Client: The target is a type II toxin-antitoxin system PemK/MazF family toxin from an unclassified Spiroplasma.

Target sequence: MKKEYLINDIWIVNYSVPYKDKDKLLRPFIITNIINNIVYGIPLTSFRNNRYKPNLGDTIIKNNSLTQSIIKPYQITNLKEKFFIRKVGTVSSEIVKDINQKINNNTRQYLSMKNTHSISQEFIIEDYAEKIEQQNQKIIDLELQNEQKDQKITNLEFKTEELELELKLTKNKLLLQEEVFELE

Starting minibinder: SDEEELRRIADEIVRAGGNAANVNGISFYMVRREVRDYAREHDLSLEEIDRLLRAVLDIVGRAIEEYERRQQ

Predicted structure:
């Protein structure tokens, strides 16, 4: 059965950051446009609210009181079908509408400002933003590993307490048997 | 000339990034990304990047005007 791609869908995609070829990252990816059967979208990055100040032009999704997802319209790209792994959800059409408005408005701004001196400096800012996103992903991965280790520690502590109780009961049972044998 | 070479590079970038028939905002961002990739590959200065971007914007701007004219 052919995969069905819809605008507003969130898919896990295999989208590597261009700085390291061997770092193929599975990322959430919002489908924003489908044009002539070409699927366009933008990856998103989740940050803790206190670790990242969104830039002007970012689209922000408030996930909860602790985290937000950041979408950068300049990262729009098309991906081949082989990069789409699985659908995990959807976003509101208002989010995709906001993204598309920013994309269209920026094109007109660039055309009106072609003599301006700040356009190339955007690439420097984008490079830093992409490095921050990559570092944040590494932090998220490490936090997940630590959480898994904490859970394993808790499970092992519980198991140890169970074994200590079993040992205590077994020692008491053996002591009672020895006392019976000594009376006979 | 240097100007002719610049225009040739810009034209190749527009073809690589935008598909000539698709001149909307998505097409522009794809072309802009190709300029950034080219600049990284060739270690362009900010001044060289701005010159290339202006050439690309001329091409994209004319393509948008032609598209809008044909839609009338």
């Amino acid at each position: 059965m052919k995969k069905e791609y819809l605008i507003n869908d969130i898919w896990i995609v295999n989208y590597s950051v261009p700085y390291k070829d061997k770092d193929k990252l599975l990322r959430p990816f919002i489908i924003t446009n489908i044009i002539n059967n070409i699927v366009y979208g933008i990856p998103l990055t989740s940050f803790r609210n206190n670790r990242y100040k969104p830039n002007l032009g970012d689209t922000i999704i408030k996930n909860n009181s602790l985290t937000q997802s950041i979408i950068k319209p300049y990262q729009i790209t098309n991906l081949k079908e082989k990069f789409f792994i699985r659908k995990v959800g959807t976003v509101s059409s208002e989010i995709v509408k906001d993204i598309n408005q920013k994309i269209n408005n920026n094109t007109r701004q660039y055309l009106s400002m072609k003599n301006t001196h700040s356009i190339s400096q955007e690439f420097i800012i984008e490079d830093y933003a992409e490095k921050i996103e990559q570092q944040n992903q590494k932090i998220i991965d490490l936090e997940l590993q630590n959480e898994q280790k904490d859970q394993k520690i808790t499970n092992l502590e519980f198991k140890t307490e169970e074994l200590e109780l079993e040992l205590k009961l077994t020692k008491n049972k053996l002591l009672l048997q020895e006392e019976v044998f000594e009376l006979e | 000339s240097d100007e002719e070479e610049l225009r040739r590079i810009a034209d190749e970038i527009v073809r690589a990034g935008g598909n000539a028939a698709n001149v909307n905002g998505i097409s522009f961002y794809m072309v802009r990304r190709e300029v950034r990739d080219y600049a990284r590959e060739h270690d362009l200065s900010l001044e060289e990047i701005d010159r290339l971007l202006r050439a690309v914007l001329d091409i994209v701007g004319r393509a948008i005007e032609e598209y809008e004219r044909r839609q009338q």

Consultant: All structures and outcomes here are computed predictions, not measurements.

Client: What does Gly61Ile do? This glycine, in the binder's third helix, has no steady contact with the target.

Consultant: The swap is predicted to be neutral. Ile61 reaches the target's Lys114, but with no apparent benefit, so the starting design remains the baseline.

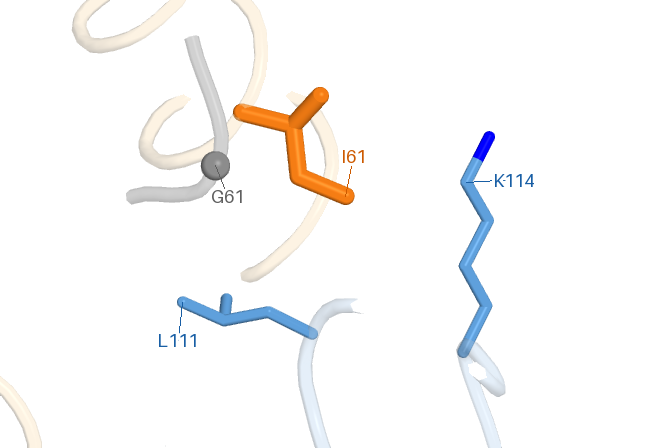
Gly61Ile near the target's Leu111 and Lys114, with the old residue in gray, the new one in orange and target residues in blue. In every panel, a dashed line is a polar contact in that particular model; some don't hold up in repeat predictions, and the text doesn't count them.

Client: And Phe28Ser? In the binder's second helix, Phe28 rests against the target's Thr107 and Tyr110.

Consultant: That is predicted to destabilize the complex severely, and no reliable binding pose emerges. A small, polar serine probably cannot replace the broad nonpolar surface of the ring.

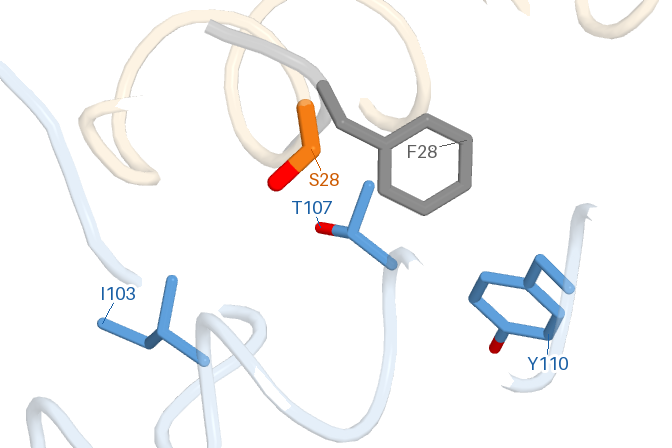
Phe28Ser laid onto the baseline pose, with the target's Ile103, Thr107 and Tyr110.

Client: Next door, the binder's Tyr29 packs against the target's Tyr74, Ile76, Ile103 and Asn106, and hydrogen-bonds to Asn106. What about Tyr29Lys?

Consultant: Affinity is expected to fall sharply. Lys29 only grazes Tyr74, and the binder shifts, pulling its Ile26 away from the target's Asn33, Tyr40 and Ile76. New backbone hydrogen bonds to the target's Asn104 and Thr107 do not compensate. A flexible, charged chain seems a poor fit for this largely hydrophobic site.

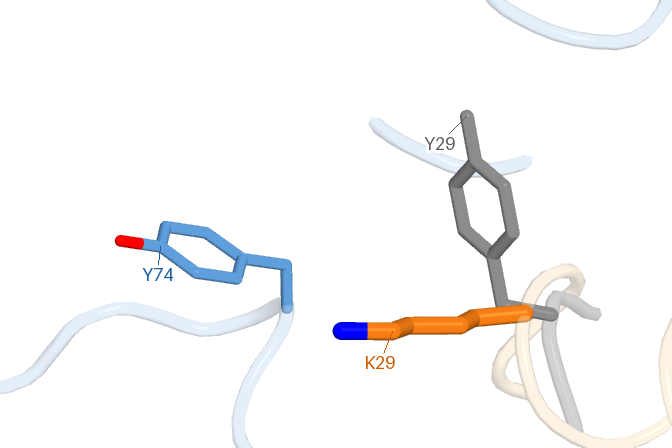
Tyr29Lys and the target's Tyr74, with the old binder laid onto the new pose.

Client: How does Arg32Pro fare? The arginine forms salt bridges with the target's Glu122 and Glu126 and lies against its Phe123.

Consultant: It is predicted to be strongly deleterious, leaving no dependable pose. Proline removes the positive charge and also tends to break helices, and this variant cannot separate those effects.

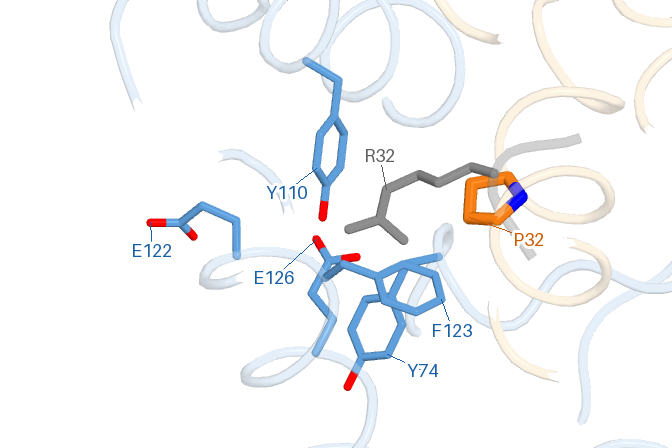
Arg32Pro with the target's Tyr74, Tyr110, Glu122, Phe123 and Glu126.

Client: The binder's Arg33 hydrogen-bonds to the target's Thr77. What happens with Arg33Gln?

Consultant: Little change in affinity is expected. Gln33 makes no lasting contact, while the binder's Arg36 gains a salt bridge to the target's Asp127. The lost bond may be dispensable or offset by that gain. The baseline keeps Arg33.

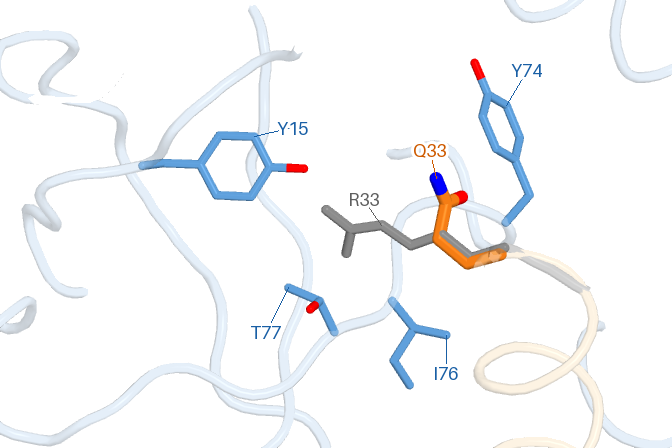
Arg33Gln beside the target's Tyr15, Tyr74, Ile76 and Thr77.

Client: What about Asn22Leu, in a binder loop where the asparagine just brushes the target's Ile35?

Consultant: This variant is predicted to be neutral and is not carried forward. Leu22 finds no steady partner, so its hydrophobic surface presumably goes unused.

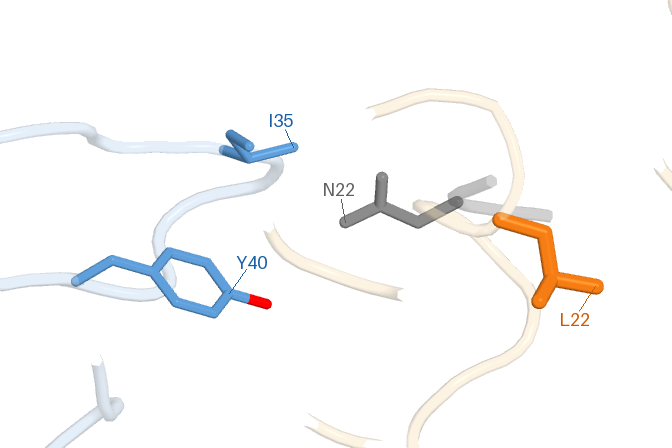
Asn22Leu near the target's Ile35 and Tyr40.

Client: And Phe28His, replacing the ring that lies on the target's Thr107 and Tyr110?

Consultant: A large loss of affinity is expected, with no credible pose. Histidine is aromatic, but smaller and more polar than phenylalanine. Together with the serine result, this suggests the site needs hydrophobic bulk.

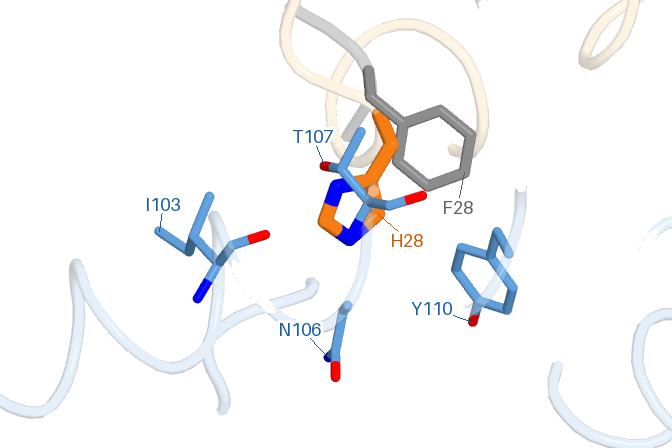
Phe28His laid onto the baseline pose, with the target's Ile103, Asn106, Thr107 and Tyr110.

Client: In the binder's third helix, Asp50 hydrogen-bonds to the target's Ser120. What does Asp50Asn do?

Consultant: It is predicted to stabilize the complex, and this variant becomes the baseline. Asn50 keeps the Ser120 bond, and also hydrogen-bonds to and packs against the target's Thr116 and His117. The likely reason is that an amide both donates and accepts hydrogen bonds, whereas a charged aspartate side chain only accepts them and is costlier to bury.

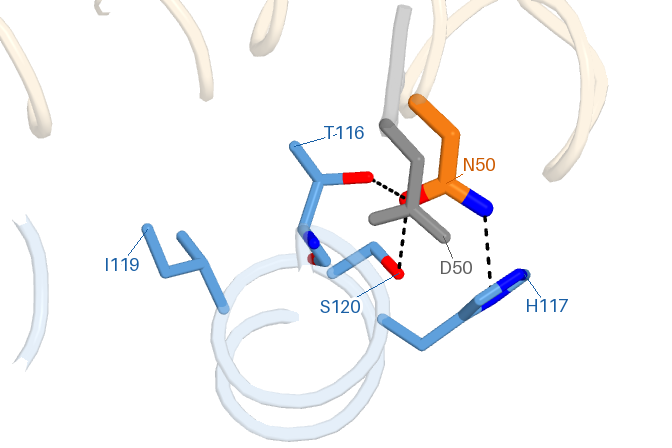
Asp50Asn with the target's Thr116, His117, Ile119 and Ser120.

Client: The binder's Leu57 lightly touches the target's Tyr110, Leu111, Thr116 and Ile119. How about Leu57Phe?

Consultant: The swap is predicted to be deleterious. Phe57 does pack against Leu111, Thr116 and Ile119, so the contacts do not explain the loss. The rigid ring may fit awkwardly in a space that accommodates leucine.

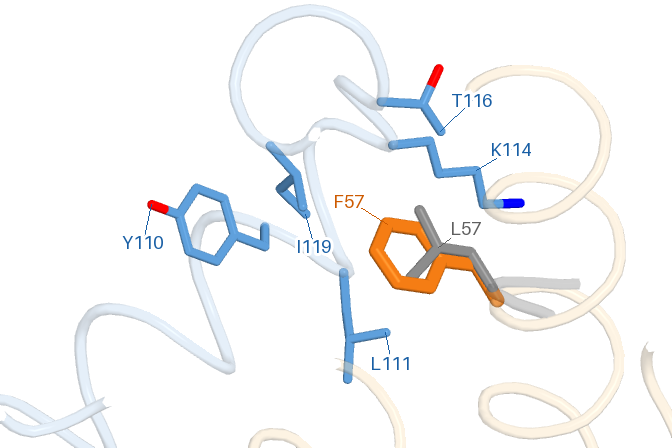
Leu57Phe among the target's Tyr110, Leu111, Lys114, Thr116 and Ile119.

Client: What of Asn50Ser, given the asparagine's bonds to the target's Thr116, His117 and Ser120?

Consultant: It is expected to reduce affinity. Ser50 still hydrogen-bonds to Thr116 but loses His117 and Ser120, probably because it is too short to span them. The baseline retains Asn50.

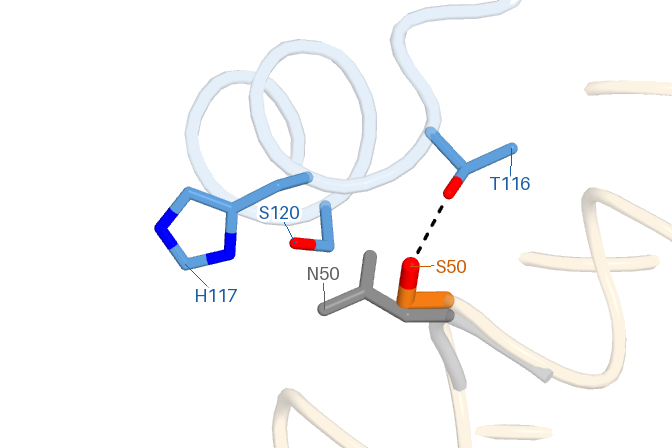
Asn50Ser with the target's Thr116, His117 and Ser120.

Client: In this baseline, the binder's Tyr29 sits against the target's Pro73, Tyr74, Ile76 and Ile103 and hydrogen-bonds to its Asn106. What does Tyr29Glu give?

Consultant: The complex is predicted to be greatly destabilized. Glu29 holds no steady contact, and the binder shifts much as it does with lysine, again dislodging its Ile26. Since either charge is disfavored, the tyrosine's ring and hydroxyl probably help set the whole pose.

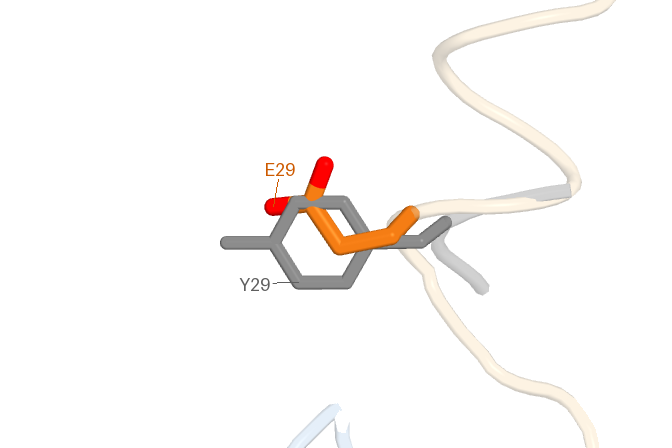
Tyr29Glu, with the old binder laid onto the new pose and no target residue close enough to draw.

Client: And Asn50His, where the asparagine links the target's Thr116, His117 and Ser120?

Consultant: That is predicted to be highly deleterious. His50 hydrogen-bonds to Thr116 and leans on His117, but the bonds to His117 and Ser120 are gone. Its ring may place the polar atoms badly, though the contacts alone do not explain why it fares worse than serine.

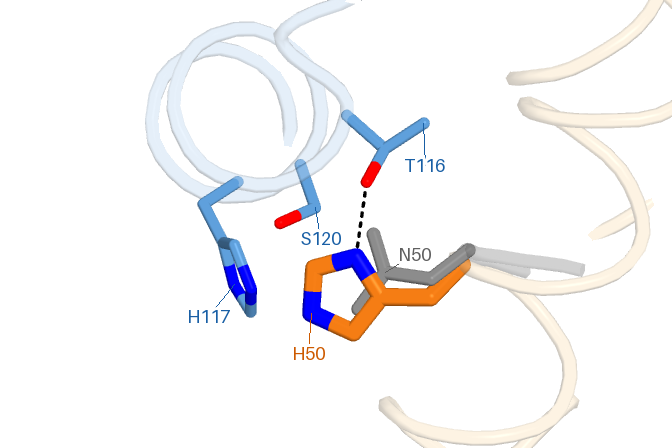
Asn50His with the target's Thr116, His117 and Ser120.

Client: Arg54, in the binder's third helix, makes only glancing contact with the target's Thr116. What about Arg54Asp?

Consultant: Affinity is expected to stay about the same, so the baseline stands. Asp54 packs against Thr116, and the tolerated reversal suggests that charge matters little here.

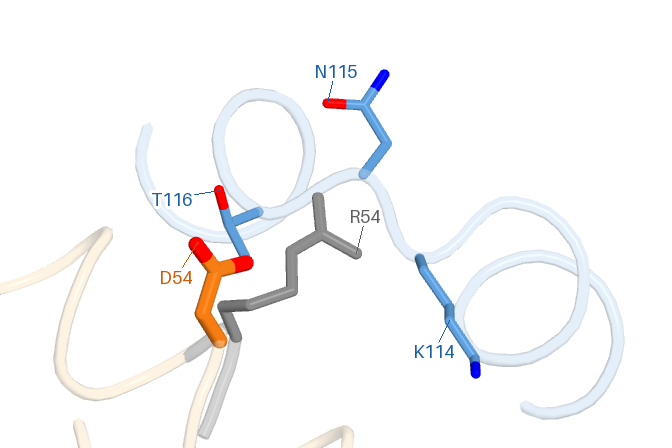
Arg54Asp near the target's Lys114, Asn115 and Thr116.

Client: In the binder's second helix, Ile26 packs against the target's Asn33, Tyr40 and Ile76. How does Ile26Leu do?

Consultant: It is expected to enhance affinity, and joins Asp50Asn in the baseline. Leu26 has the same partners, while the binder's Arg33 loses a hydrogen bond to the backbone of the target's Ile76, so the contacts do not account for the gain. Leucine branches farther from the backbone and may suit the helix or this surface better.

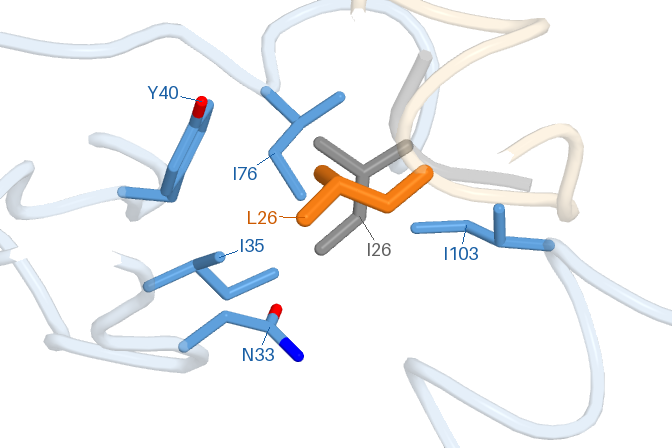
Ile26Leu with the target's Asn33, Ile35, Tyr40, Ile76 and Ile103.

Client: The binder's Met30 lies against the target's Tyr40, Ile76 and Thr77. What does Met30Gln do?

Consultant: It is predicted to destabilize the complex substantially. Gln30 hydrogen-bonds to the backbone of Ile76 but gives up the packing, and the binder's Tyr29 loses touch with the target's Pro73. The side chains are similar in length, so methionine's nonpolar character is probably what counts.

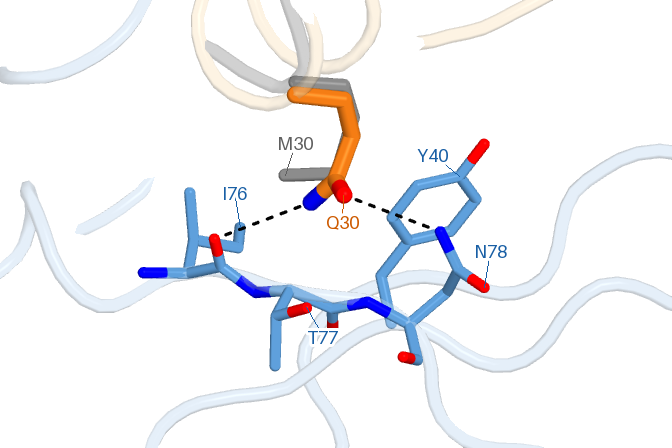
Met30Gln with the target's Tyr40, Ile76, Thr77 and Asn78.

Client: Which design comes out best overall?

Consultant: Ile26Leu/Asp50Asn, which has a confidently modelled interface and is predicted to bind far better than the starting design.

Final sequence: SDEEELRRIADEIVRAGGNAANVNGLSFYMVRREVRDYAREHDLSLEEINRLLRAVLDIVGRAIEEYERRQQ

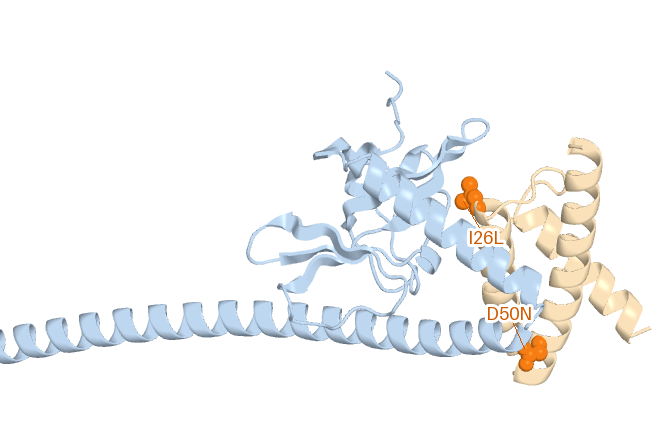
The final complex, with the target in pale blue, the binder in pale orange and the changed side chains as orange spheres.

Client: So what does this target want from a binder?

Consultant: The predictions favor a hydrophobic cluster on the binder's second helix: Leu26 and Met30 against the target's Tyr40 and Ile76, Phe28 against its Thr107 and Tyr110, and Tyr29 among its Tyr74, Ile76 and Ile103, bonded to Asn106. On the binder's third helix they favor Asn50, whose amide links the target's Thr116, His117 and Ser120 better than aspartate, serine or histidine does.

The binder's Arg32, Arg36 and Arg40 pair with the target's acidic Glu122, Glu126, Asp127 and Glu130, while its Val35, Ile49 and Leu53 cover the target's Phe123. Support for these comes mainly from the modelled structure, since only Arg32 is swapped.

Binder positions 22, 33, 54 and 61 tolerate the swaps tried, without predicted gain. The predictions argue against polar replacements at 28 and 30, either charge at 29, proline at 32 and phenylalanine at 57.